Designing a small binder for a Halomonas desuccinylase-family protein

This site poses a mixed chemical problem. Its loops and strands present greasy side chains next to charged groups and exposed backbone. A binder has to cover the former while giving the latter some substitute for the water it displaces.

The target is a succinylglutamate desuccinylase/aspartoacylase family protein from an unclassified Halomonas, possibly just one domain of it: ANGSSWARAPIDGILRPKVRLGARVAKGELLGRVADPFGNAEGEVRSMADGIVIGMSRLPLANEGEALFHIARFDAIEEAESAIEDFHSSLSPPPDPLY

The starting design is a helical minibinder of 87 residues: SDEEEEFERMLRNLRSQLRKFKSMSKKNKKKYKKLLKEDGFDDPEMIKEAAEFAKRFKHNKKEFKDLMAEWLEILGGDPDEFLAMLD

The predicted pose of the binder on its target:
């Protein structure tokens, strides 16, 4: 989807988040780790972009391939804000002043 | 909606991991439970927040209740206390 992306579980396991919902994150920033309960491996989950965490798994259970963190990218946030302002302006460009 | 998708993902993760847990050896079940407890799965605040989130959705609320109660029993939590959080 334009403007957002999902960071997904690299393996099955137990998610250890390193960020909270609403956190501002940089491209490459560690979002969390998934610990494999059957072995010693851990998977890292990193942001693909500068953005804001707008969704994340609420429970520590992760299936491989499932989305764990939803990142709204900053360039897409800026575009969405402009589109909202344009939409708002086109519907009621000079709304009645409220006294 | 995006929140409905999030809720459905939460249900899938609960369901799939429970199925996998039930098929594990006794040794691996012990490891899995230890890891979940160390990472706060039976943390009352996390459970409360998941329950509050689930209250927004009428569809699949019963399945969420059943899956969470089963997980809490496995981990030594109180499923009756959790069920009371959901109206």
């Amino acid at each position: 989807a334009n403007g957002s992306s999902w960071a997904r579980a690299p393996i099955d396991g137990i998610l250890r988040p390193k960020v909270r919902l609403g956190a501002r994150v940089a491209k490459g920033e560690l979002l969390g780790r998934v610990a494999d309960p059957f072995g010693n491996a851990e998977g890292e989950v990193r942001s693909m972009a500068d953005g804001i965490v707008i969704g994340m798994s609420r429970l520590p259970l992760a299936n491989e391939g499932e989305a764990l963190f939803h990142i709204a990218r900053f360039d897409a946030i800026e575009e969405a804000e402009s589109a909202i302002e344009d939409f708002h302006s086109s519907l009621s460009p000079p709304p009645d002043p409220l006294y | 909606s995006d929140e409905e998708e999030e809720f459905e993902r939460m249900l899938r993760n609960l369901r799939s991991q429970l199925r996998k847990f039930k098929s594990m050896s006794k040794k691996n079940k012990k490891k899995y439970k230890k890891l979940l407890k160390e990472d706060g799965f039976d943390d009352p605040e996390m459970i409360k927040e998941a329950a509050e989130f689930a209250k927004r959705f009428k569809h699949n609320k019963k399945e969420f209740k059943d899956l969470m109660a089963e997980w809490l029993e496995i981990l030594g939590g109180d499923p009756d206390e959790f069920l009371a959080m959901l109206d």

All structures and outcomes here come from computation, not from experiment. Every substitution is made in the binder, on the best design so far.

1. Problem: After A50Q, is the binder predicted to attach better than before? Solution: No, far less well. In helix 3, A50 rests against the target's L59, and with glutamine no reliable pose emerges. A longer, polar side chain probably has too little room beside that leucine.

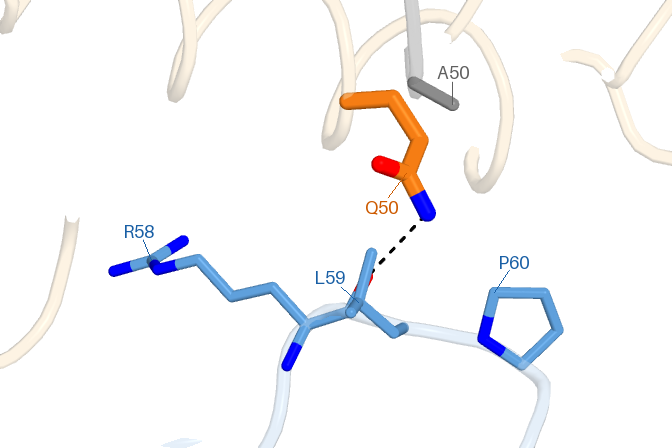
A50Q near target R58, L59 and P60, with the old side chain gray, the new one orange and target residues blue. In every panel, a dashed line is a polar contact in that particular model; the description keeps to bonds found in a majority of the models.

2. Problem: Does L35E undermine the predicted binding? Solution: Yes, it does. In helix 2, L35 covers the target's I14 and P37, while glutamate keeps only P37. Binder K31 gains target F38, but binder Y32 loses I14 and F41 loses target L59. A carboxylate seems a poor cover for this nonpolar patch.

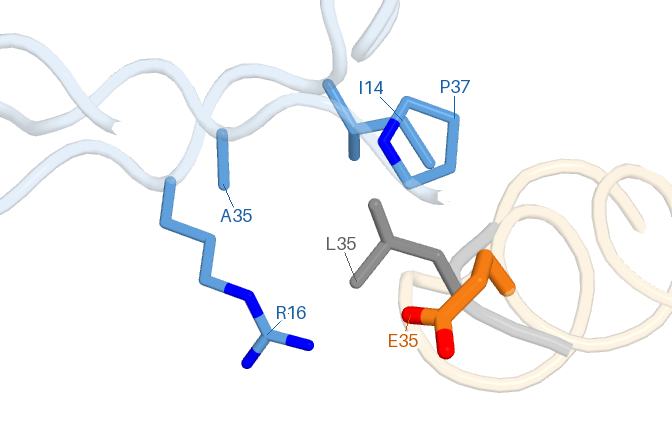
L35E with target I14, R16, A35 and P37.

3. Problem: Would you keep the R12N design or drop it? Solution: Drop it; predicted binding suffers. R12, in helix 1, forms a salt bridge with the target's E66, and the variant has no dependable pose. Asparagine, short and neutral, presumably cannot replace that pairing.

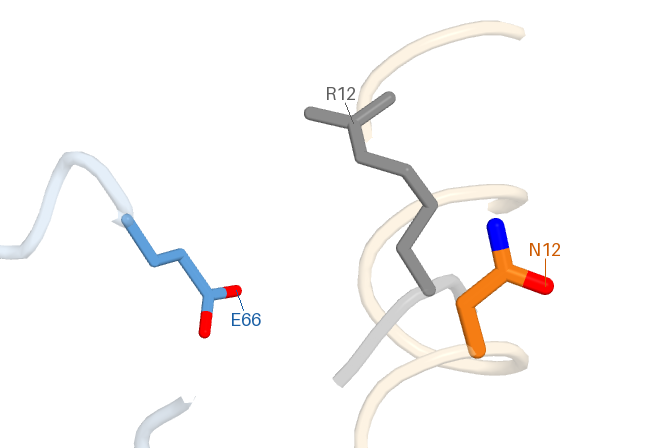
R12N with target E66.

4. Problem: Does Q17E weaken or strengthen the modelled association? Solution: It weakens it greatly. From helix 1, Q17 lies against the target's L61 and hydrogen-bonds to its A62 backbone and N63. The variant cannot be placed with confidence. Glutamate has nearly the same shape, so the likely trouble is its charge and missing hydrogen-bond donor.

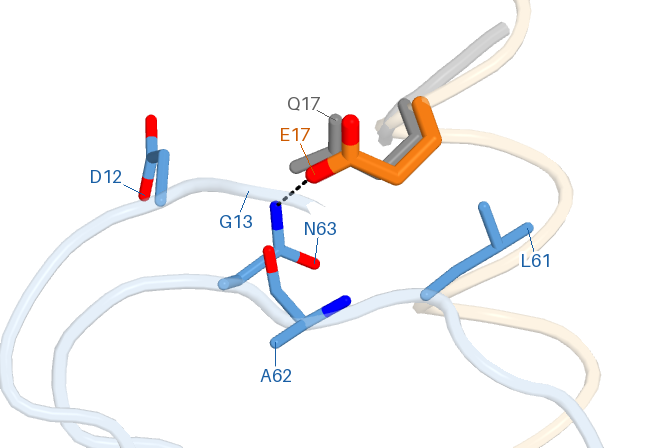
Q17E with target D12, G13, L61, A62 and N63.

5. Problem: Is the binder expected to attach better after M46E? Solution: No, much less well. M46, in helix 3, nestles against the target's L59 and P60, and glutamate leaves the pose uncertain. Neither target residue can pair with a charge, so shedding water here is probably costly.

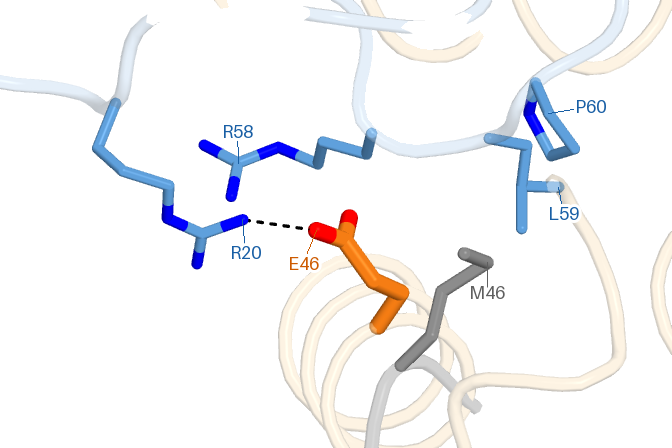
M46E with target R20, R58, L59 and P60.

6. Problem: Does Y32I undermine the modelled binding? Solution: Yes, severely. Y32 reaches from helix 2 to the target's I14 and P37, and isoleucine gives no trustworthy pose. Being hydrophobic is apparently not enough, and the ring's reach or flat face may matter.

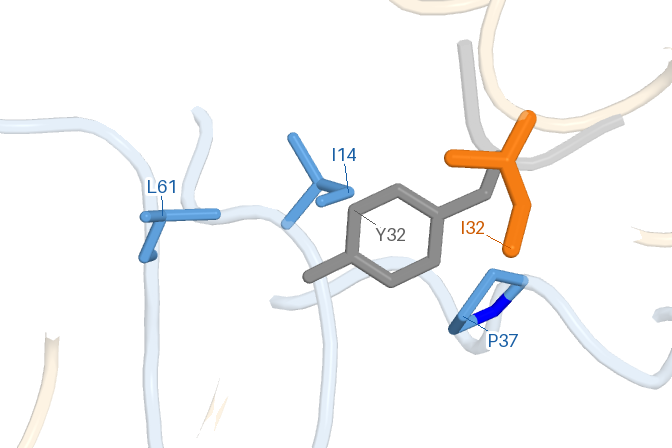
Y32I laid onto the earlier design's pose, with target I14, P37 and L61.

7. Problem: Should we keep or drop the F53Q design? Solution: Drop it; predicted binding falls sharply. F53, in helix 3, leans on the target's R58, whereas the variant finds no convincing pose. An aromatic ring can make a favorable surface for arginine, which glutamine probably cannot match.

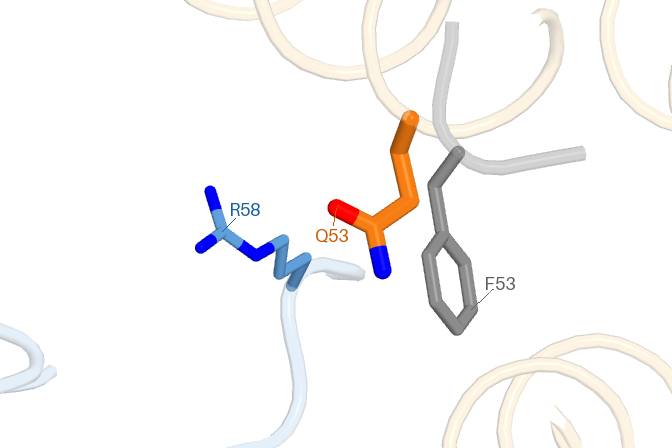
F53Q with target R58.

8. Problem: Does Q17R weaken or strengthen the predicted association? Solution: It weakens it greatly. Q17's contacts with target L61, A62 and N63 give way to an unresolved pose. Both charges have now fared badly here, suggesting that this spot prefers a neutral hydrogen-bonding group.

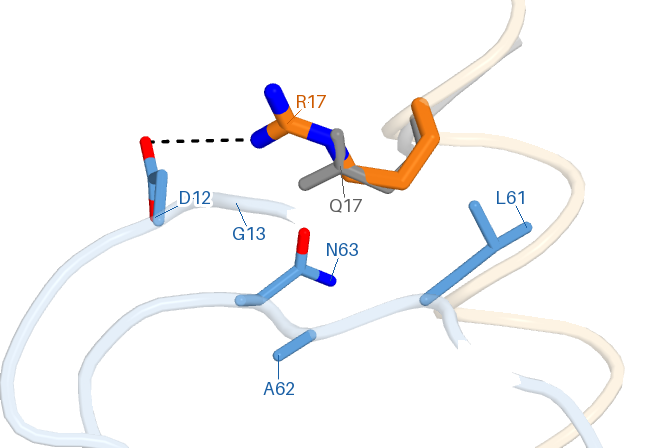
Q17R with target D12, G13, L61, A62 and N63.

9. Problem: After L36E, does the binder attach better in the model? Solution: No, far less well. L36, in helix 2, spans the target's I14 and L61, and no credible pose is found with glutamate. Burying an acid between greasy side chains is the likely penalty.

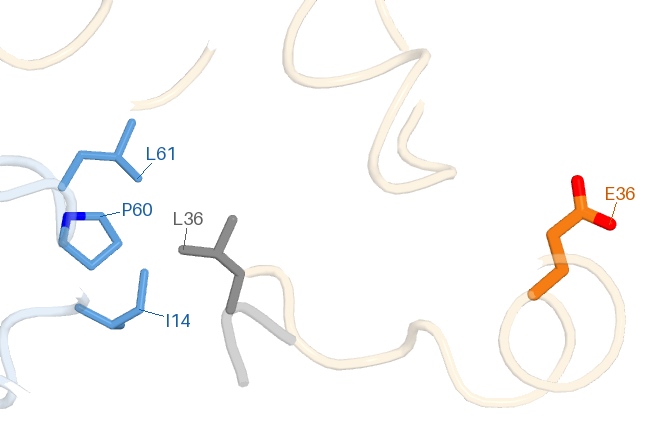
L36E laid onto the earlier design's pose, with target I14, P60 and L61.

10. Problem: Does N28H undermine the predicted binding? Solution: No, it builds on it, and this becomes the best design so far. Position 28, in helix 2, touches the target's F38 before and after. The contacts alone do not explain the gain, though histidine's ring may suit phenylalanine better than a small amide does.

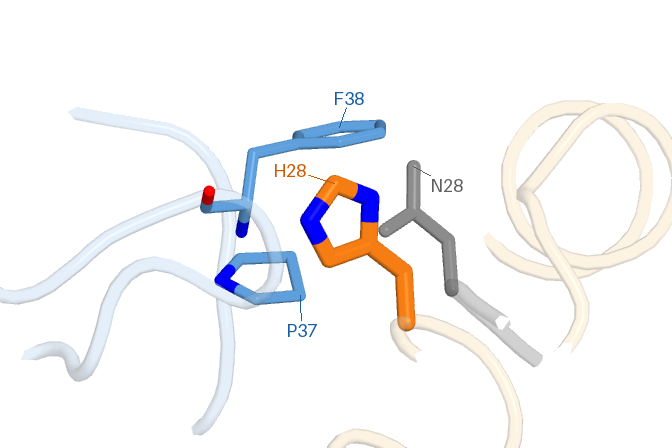
N28H with target P37 and F38.

11. Problem: With H28 in place, would you keep or drop A50Q? Solution: Drop it; predicted binding again suffers badly. A50 now only grazes the target's L59, yet glutamine still leaves no reliable pose. A light contact may mark a tight space, either at the interface or within the binder.

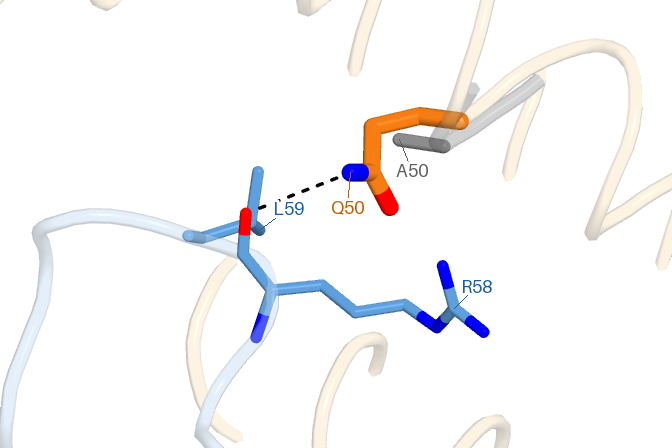
A50Q with target R58 and L59.

12. Problem: Does D39V weaken or strengthen the computed association? Solution: It strengthens it, so V39 is carried forward. In helix 2, D39 touches the target's I14 and R16 and forms a salt bridge with the latter. Valine gives up the bridge, keeps touching both and adds target P60. A compact nonpolar fit appears to be worth more here than the charge pair.

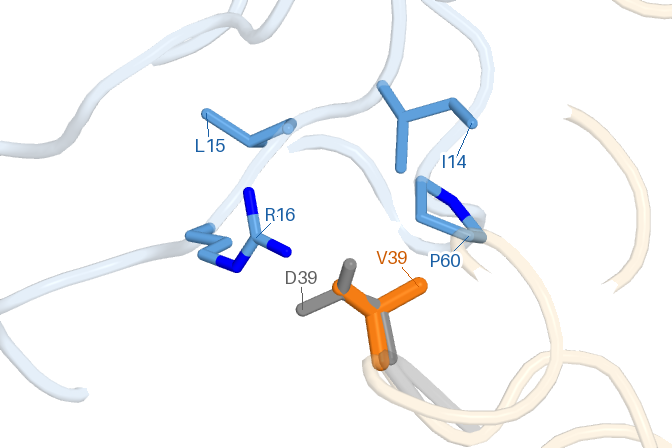
D39V with target I14, L15, R16 and P60.

13. Problem: After N13A, S16N and Q17H together, is the binder predicted to attach better? Solution: Yes, and all three helix 1 substitutions are carried forward. A13 stays against the target's L61 but loses N13's hydrogen bonds to L61 and N63. Binder N16 hydrogen-bonds to N63, which S16 only brushed. H17 preserves glutamine's contacts and adds packing against target G13 and A62. Meanwhile, binder Y32, L36 and W71 lose touch with L61. The rearranged hydrogen bonds may suit this loop better, but no single substitution can be credited.

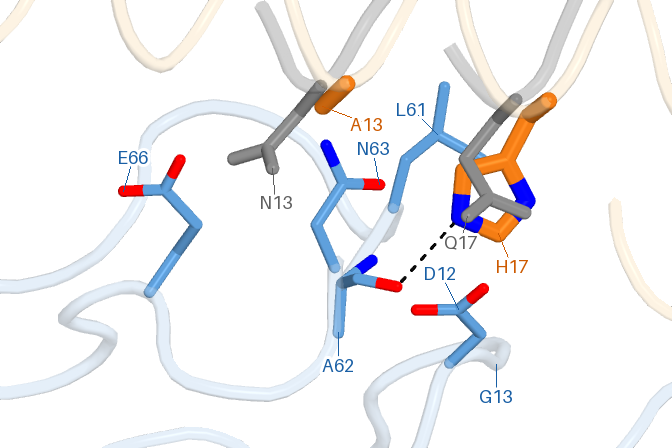
Q17H and N13A with target D12, G13, L61, A62, N63 and E66.

14. Problem: Does R56K undermine the predicted binding? Solution: No, it keeps pace, and the best design so far retains R56. This helix 3 arginine sits near the like charge of the target's R58. Lysine makes no lasting target contact, while binder M46 picks up target P60. Any relief from repulsion seems too small to matter.

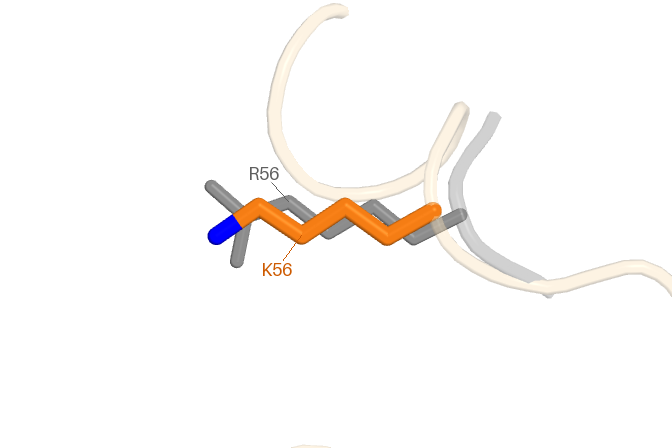
R56K, with no target residue close enough to be drawn.

15. Problem: Would you keep the E6V design or drop it? Solution: Drop it; predicted binding suffers heavily. In helix 1, E6 lies along the target's R58 and forms a salt bridge with it, whereas valine merely skims target M56. Binder L14 and M46 gain target L61 and P60 respectively, but H17 loses its hydrogen bond to target N63. Unlike at position 39, valine does not stay against the arginine, which may be why this bridge is missed.

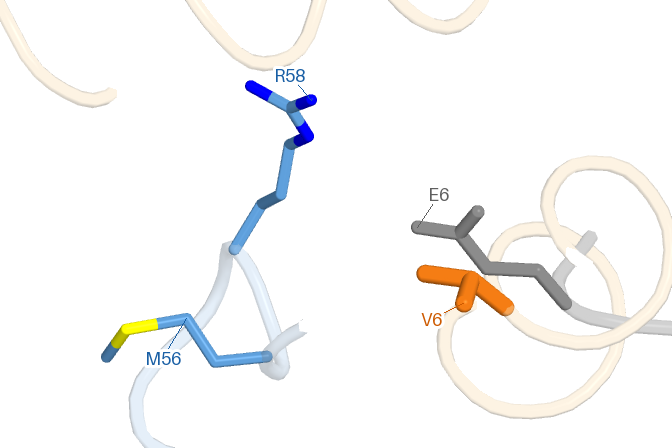
E6V with target M56 and R58.

16. Problem: Does V39I weaken or strengthen the modelled association? Solution: It weakens it. Isoleucine keeps valine's contacts with the target's I14 and P60 but loses R16. The extra carbon perhaps spoils a close fit, so size seems to count as well as greasiness.

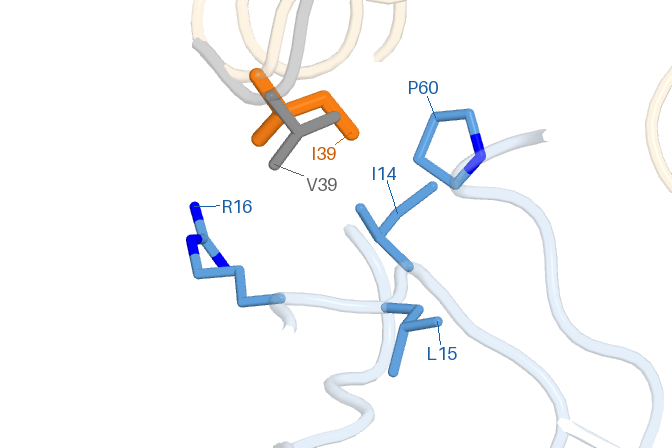
V39I with target I14, L15, R16 and P60.

17. Problem: Is the binder expected to attach better after L14F? Solution: No, far less well. In helix 1, L14 rests on the target's L59. Phenylalanine touches both L59 and L61, and binder M46 gains target P60. These added contacts do not explain the loss, although the bulky ring could strain the binder's own packing.

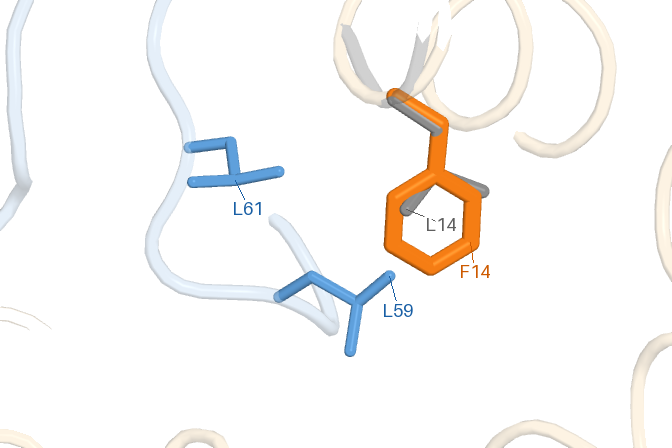
L14F with target L59 and L61.

The best design overall is design 13, which carries N13A, S16N, Q17H, N28H and D39V. It has a confidently modelled interface and is predicted to bind far better than the start: SDEEEEFERMLRALRNHLRKFKSMSKKHKKKYKKLLKEVGFDDPEMIKEAAEFAKRFKHNKKEFKDLMAEWLEILGGDPDEFLAMLD

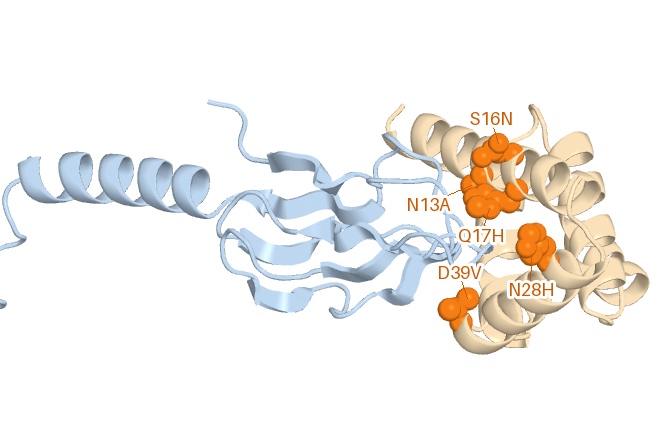
The whole final complex, with the target pale blue, the binder pale orange and side chains that differ from the start as orange spheres.

What does this target want? The predictions favor a well-fitted nonpolar cover for its I14, P37 and L59 to L61, supplied by binder L14, Y32, L35, L36, V39, F41 and M46, with a small alanine at position 50. They favor rings at binder positions 28 and 53, facing target F38 and R58.

Among the polar contacts, they favor salt bridges from binder E6 to target R58 and from binder R12 to target E66. Along the target's L61 to N63 loop, they prefer binder A13, N16 and H17 as a set, with the last two providing hydrogen bonds. Position 56 accepts arginine or lysine.

The predictions argue against acids at binder positions 35, 36 and 46, glutamate or arginine at 17, and giving up the rings at 32 and 53. They also disfavor the larger side chains tried at 14, 39 and 50, even where extra bulk brings extra contact.